User: What surface does this 82-residue minibinder cover on its target, a bacterial 4Fe-4S dicluster domain-containing protein?

Target: MVKPKRILIREEYCIGCRLCEVFCITQHSPSKDIIRTYREKDTKPVSGIYFEEKGTISFAIQCRHCDEAPCVENCLTGAMHRDKETGNVLHNKDRCVGCWMCVMSCPLGVIKIDYKEKKVVSKCDLCIDREFPACVEHCPNEAIILVDGKGERIEKEKELKK

Starting binder: QQDDDDDHKAKKLKLILKTFVKIIEIIIKFRQNNDDDDDDDFKEFIKILLKILAKILIKNSHIFNDKIIKLFIKIFIFILQQ

Backbone model:
Amino acid sequence: MVKPKRILIREEYCIGCRLCEVFCITQHSPSKDIIRTYREKDTKPVSGIYFEEKGTISFAIQCRHCDEAPCVENCLTGAMHRDKETGNVLHNKDRCVGCWMCVMSCPLGVIKIDYKEKKVVSKCDLCIDREFPACVEHCPNEAIILVDGKGERIEKEKELKK
Amino acid sequence: QQDDDDDHKAKKLKLILKTFVKIIEIIIKFRQNNDDDDDDDFKEFIKILLKILAKILIKNSHIFNDKIIKLFIKIFIFILQQ
């Protein structure tokens, strides 16, 4: 059984800079270039991570790649599925029919409708195409960290941070 | 209950300063890796980062004294002159 990596949110370190959204959008854009992404409306993807405020508390929220994922269980076509190699919950747009059961099923509300992409959905994929998540790397205050299946923090240069 | 207000403000200021440093590093990195010095794409990128900084400063304005405010103004002017 593959235990997926997970992002842990530490709200006491968050100041609301929203760089996590900026770099999540950039990483998932065609160019992966922050300037081109934010100038060209056609290439602006829906973010997988979201800044939230509740009273005086600010934090980011994104898909937790749940062990018993309602979005996977309720997907009629298998578009929403668990990747066998990483354990991540991933979305295959080619199999999606746009029923939005996953959007309604997510207990965190982090699966969003992408109206530009034939009304399919968007969510965090833990940066499957990147060795280290962009939101973690670019959070200046470590309010967003990566942990392994045992809950131990993963650093980009783990041996140097010991 | 003990009043930890000075400690809370100092911790918050540290986090804000780390964010400022990160944003300045991003600006410098893009100038070093871009040969097109007068493009509109760079100006739009700077505008986005300045909006982020301004929102952080306004939201947390209650923790700043006049010396810190003046420092942030100097940093904004420096960024705008880039």

Reply: It covers a largely hydrophobic surface with charged edges. Binder helix 1 lies against target Y13, I15, C17, F23, I34, I35, H138, P140 and N141. Helix 2 shares part of that surface, reaches target Y38, and forms salt bridges with target R39 and E53. All structures and binding effects here are computed predictions, not measurements. Each mutant is compared with the baseline, the best design so far.

User: Which way does affinity move with H8Y?

Reply: Nowhere; predicted affinity stays about level. H8, in binder helix 1, has no stable target contact, and the tyrosine cannot be placed reliably. H8 stays.

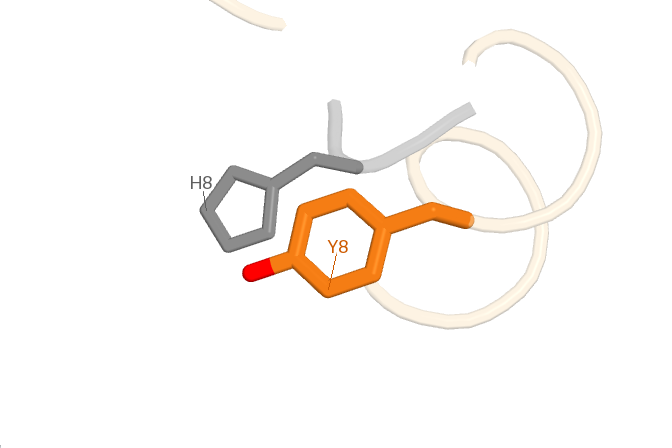
H8Y, with the old side chain gray and the new one orange; target residues, blue in close-ups, are too distant to appear here. Dashes in these pictures mark polar contacts in a single prediction; the discussion ignores those that don't recur across predictions.

User: Does K12R leave binding increased, decreased or unchanged?

Reply: Essentially unchanged, as modelled. K12 in helix 1 grazes target I15, while arginine rests against it more fully. That brings no evident benefit, so lysine stays.

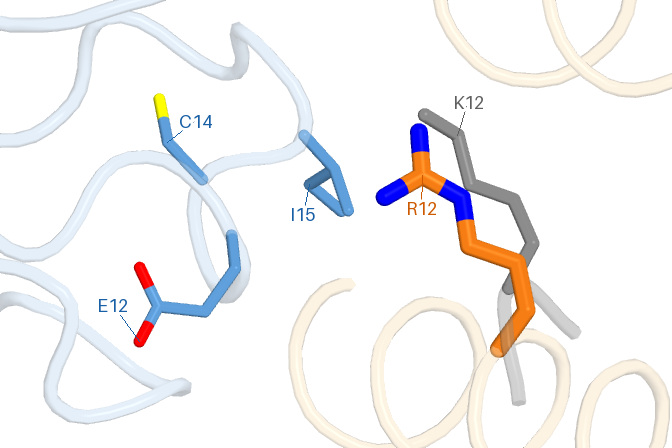
K12R beside target E12, C14 and I15.

User: Is the L15H mutant predicted to bind more strongly?

Reply: No, it is predicted to bind more weakly. Binder L15 in helix 1 nestles against target Y13, I15 and N141, with a backbone hydrogen bond to N141. Histidine's placement is uncertain, but its polar ring may suit this patch less well. Leucine stays.

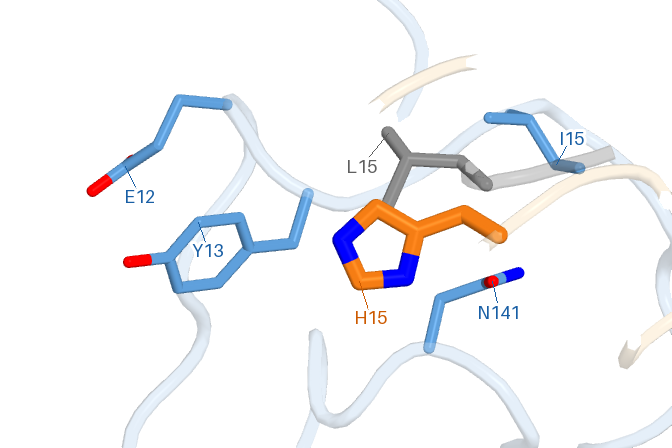
L15H with target E12, Y13, I15 and N141.

User: True or false: D40W would boost affinity.

Reply: False; computed affinity stays about level. D40 in helix 2 only skims target R39, and tryptophan has no dependable modelled position to interpret. The baseline stands.

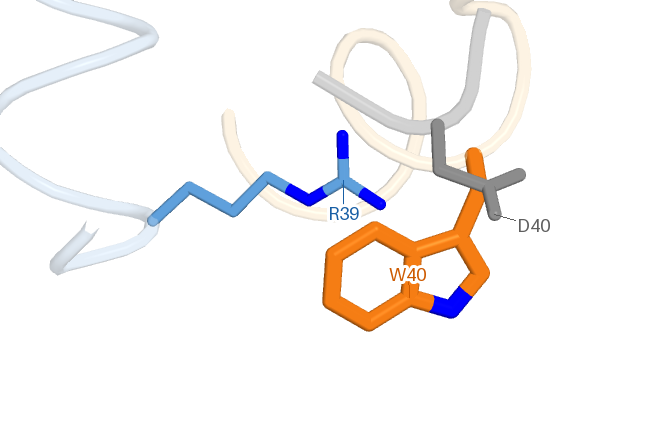
D40W near target R39.

User: Is E44Y tolerated without loss of affinity?

Reply: Yes, with predicted affinity about the same. E44 in helix 2 has no lasting target contact, whereas tyrosine lies against target Y38 and R39. Meanwhile, packing is lost between binder F30 and target I34, and between binder D41 and target R39, perhaps offsetting the gain. It is not adopted.

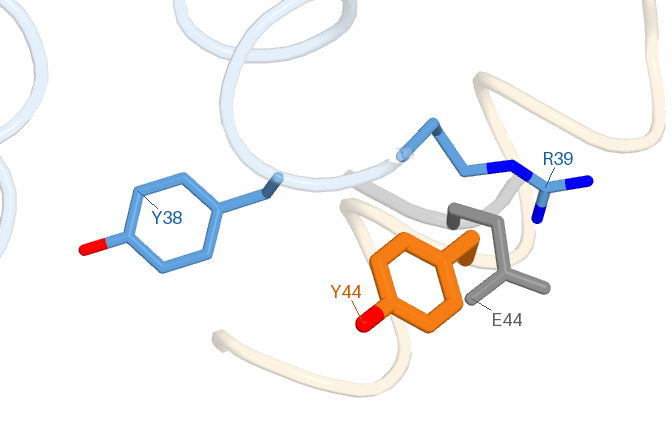
E44Y with target Y38 and R39.

User: Give a verdict on L15V: tighter, looser or the same?

Reply: Looser, by prediction, so leucine remains. Valine cannot be positioned with confidence. Since histidine also fares worse, leucine's reach and shape against target Y13, I15 and N141 probably matter, beyond hydrophobicity alone.

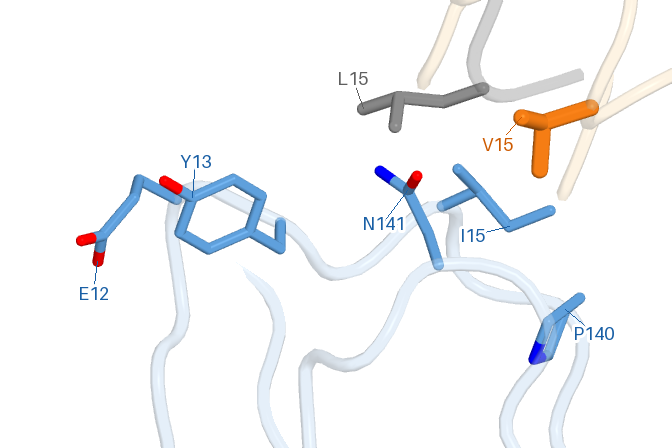
L15V among target Y13, I15, P140 and N141.

User: In which direction does E44F move affinity?

Reply: Upward in the prediction, and E44F joins the baseline. Unlike glutamate, phenylalanine leans on target Y38 and R39, whose ring and long side chain offer surfaces suited to an aromatic group. Binder F30 loses target I34, as with tyrosine, but binder D41 keeps its packing against R39. Tyrosine's hydroxyl may be what makes it the less useful fit.

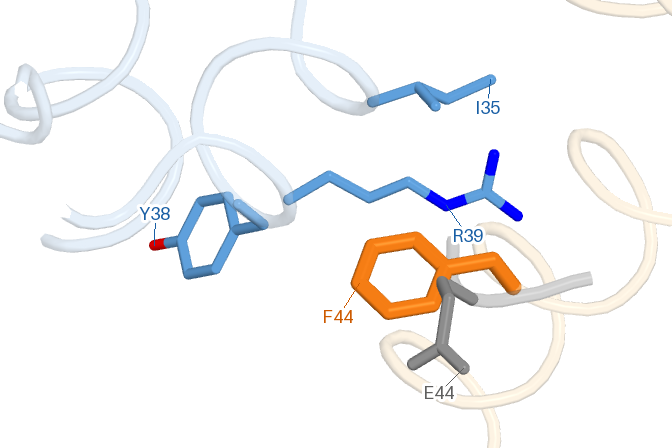
E44F beside target I35, Y38 and R39.

User: How would you classify the effect of I56V on binding?

Reply: About unchanged, as computed. Both side chains at this helix 2 position touch target I15 and C17, and binder F44 adds contact with target I35. Losing a methyl group seems tolerable, but I56 stays.

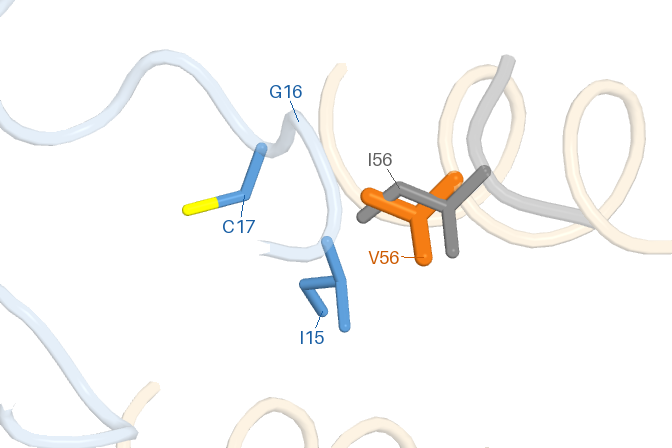
I56V with target I15, G16 and C17.

User: Is the L49M mutant expected to bind more strongly?

Reply: Yes, stronger binding is predicted, and L49M is carried forward. In helix 2, leucine's glancing contact with target L19 gives way to methionine's equally faint one with target I34. Target I35 gains binder F44 and loses binder D41. Flexible methionine may help its neighbours settle, but the contacts do not clearly explain the gain.

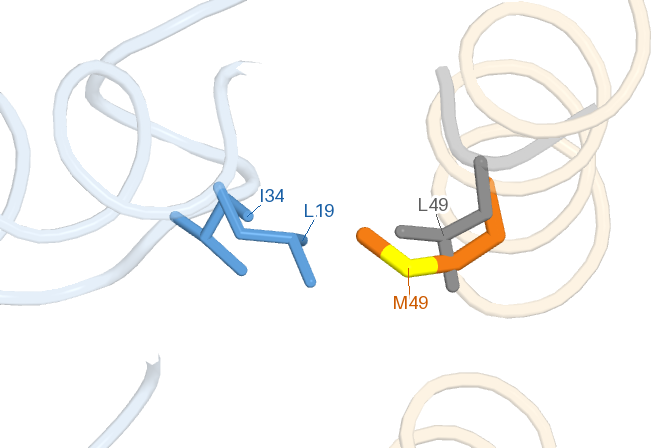
L49M near target L19 and I34.

User: True or false: N60H would raise affinity.

Reply: True, modelled affinity rises, and N60H enters the baseline. N60 in helix 2 only brushes target I15; histidine presses against it and hydrogen-bonds to its backbone. A ring offering both packing and a polar nitrogen plausibly suits this loop. Binder K59 and H62 also gain contact with target T56, and binder D41 regains target I35.

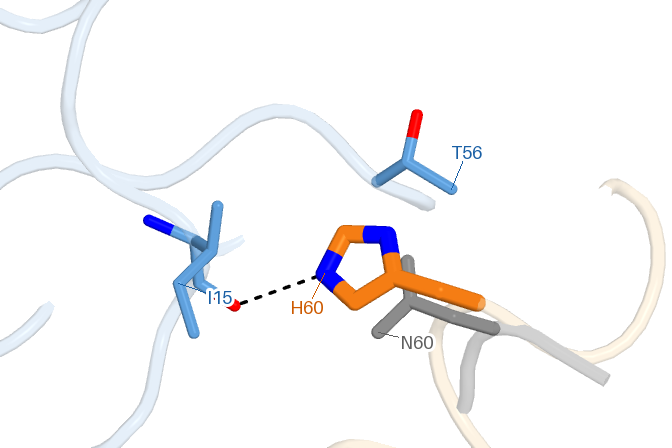
N60H with target I15 and T56.

User: Is I26M+L53M tolerated without losing affinity?

Reply: Yes, and predicted affinity even improves, so both replacements are kept. M26 in helix 1 meets target L19 and F23, as isoleucine does in the baseline. Position 53 in helix 2 has no persistent target contact either way, and binder K22 stops packing against target H138. These contacts leave the gain unexplained, and neither replacement can be credited alone.

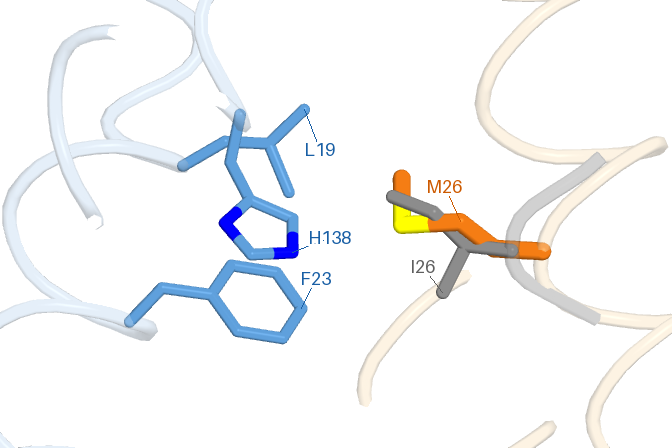
I26M beside target L19, F23 and H138.

User: What is the verdict on N34Y: tighter, looser or the same?

Reply: About the same, as predicted. This binder loop position goes from no stable contact to a light touch on target D33, while binder I48 loses target Y38. Asparagine stays.

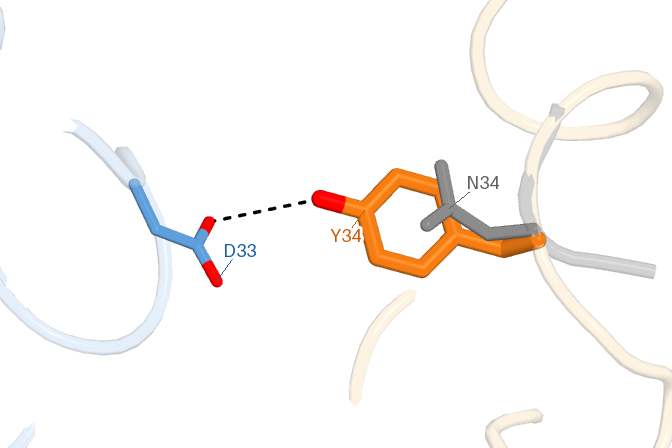
N34Y near target D33.

User: Where does affinity go with K12R on the current baseline?

Reply: Computed affinity stays roughly put. Lysine grazes target C14 and I15, while arginine hydrogen-bonds to the backbone of target E12 and C14. Such bonds may do little more than replace bonds to water. K12 remains.

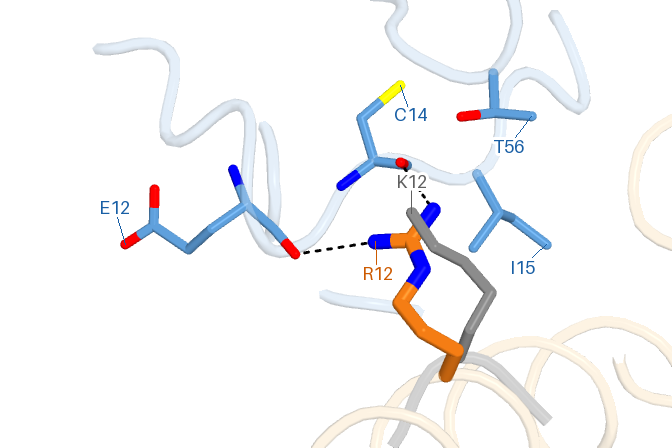
K12R with target E12, C14, I15 and T56.

User: Classify binding with K29R: increased, decreased or unchanged?

Reply: Effectively unchanged in the prediction. This helix 1 replacement preserves the positive charge, and neither side chain consistently reaches the target. The baseline keeps K29.

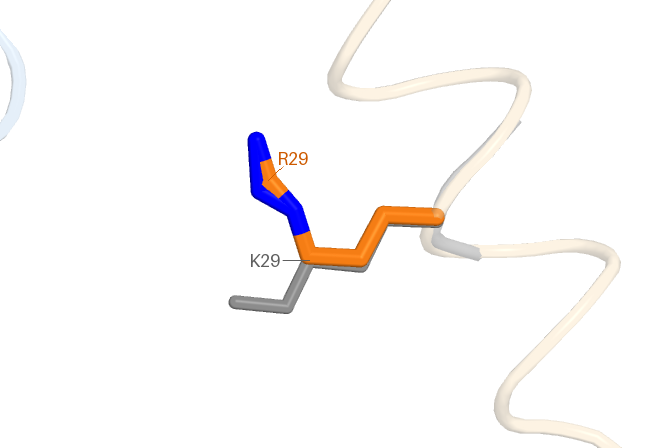
K29R, with no target residue near enough to draw.

User: Is the I56W mutant predicted to bind more tightly?

Reply: No, it is predicted to bind far more weakly, so I56 stays. Tryptophan still touches target I15 and C17, and binder I52 even gains target L19, so the contacts alone do not explain the drop. With smaller valine tolerated, the likely problem is too much bulk against this target loop.

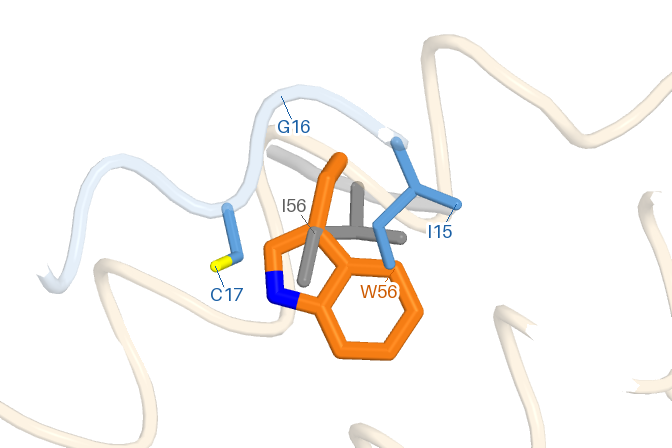
I56W beside target I15, G16 and C17.

User: True or false: K22H would increase affinity.

Reply: False; expected affinity is about level. Lysine and histidine both rest on target P140 from helix 1, suggesting that either supplies enough surface. Binder K59 gains a hydrogen bond to target S58 without evident benefit. K22 stays.

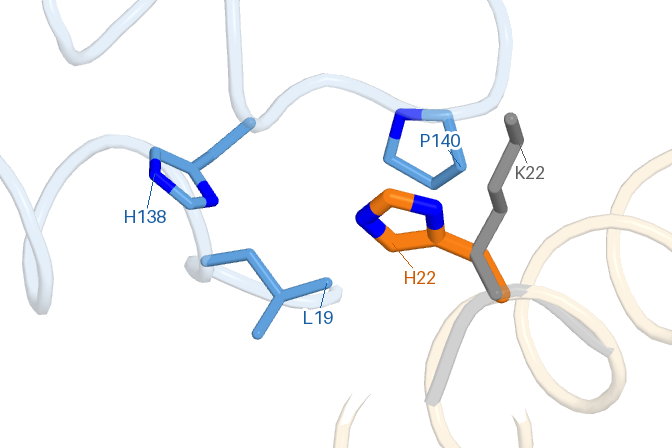
K22H with target L19, H138 and P140.

User: Can the binder take K14R+K47S without loss of affinity?

Reply: Yes, with modelled affinity about unchanged. Neither position 14 in helix 1 nor position 47 in helix 2 engages the target steadily, before or after. The pair is not adopted.

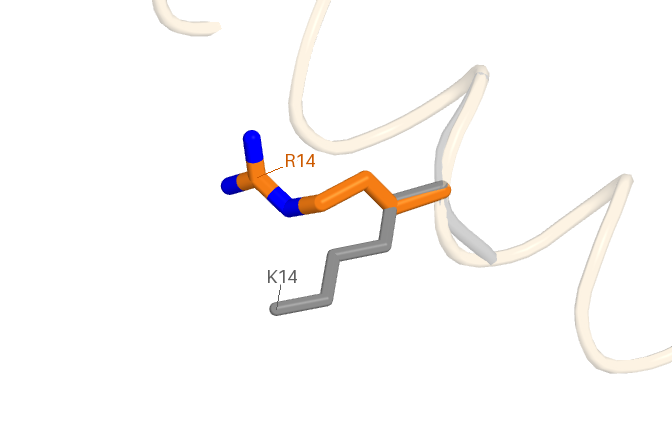
K14R, with no target residue close enough to show.

User: Which design comes out best overall?

Reply: The one carrying I26M+E44F+L49M+L53M+N60H. It is predicted to bind far better than the starting binder, and its interface is modelled with confidence.

Its sequence: QQDDDDDHKAKKLKLILKTFVKIIEMIIKFRQNNDDDDDDDFKFFIKIMLKIMAKILIKHSHIFNDKIIKLFIKIFIFILQQ

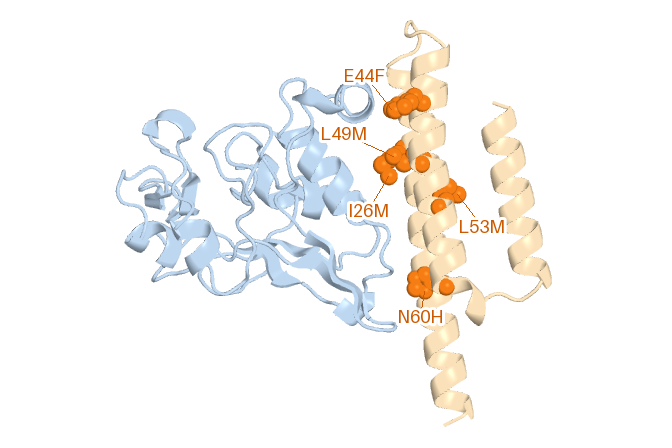
The whole final complex, with the target pale blue, the binder pale orange and side chains that differ from the start as orange spheres.

User: What does this target want from a binder?

Reply: The predictions favor well-sized hydrophobic side chains around the target loop bearing I15 and C17. Binder L15, I16, T19, I52 and I56 cover this region, with L15 and T19 also hydrogen-bonding to target N141. Leucine is preferred at binder position 15, isoleucine or valine serves at 56, and histidine at 60 adds both packing and a bond to the target backbone.

On the helical patch of target I34, I35, Y38 and R39, they favor phenylalanine at binder position 44, alongside binder F30, F45 and I48. Methionine is favored at binder position 49, and as a pair at 26 and 53, with M26 covering target L19 and F23. Salt bridges from binder D41 to target R39 and binder K59 to target E53 flank the interface, though no mutant tests them directly.

They argue against histidine or valine at binder position 15, and especially against tryptophan's bulk at 56. Peripheral replacements at binder positions 8, 12, 29, 34 and 40 offer little predicted gain, even where they add contacts.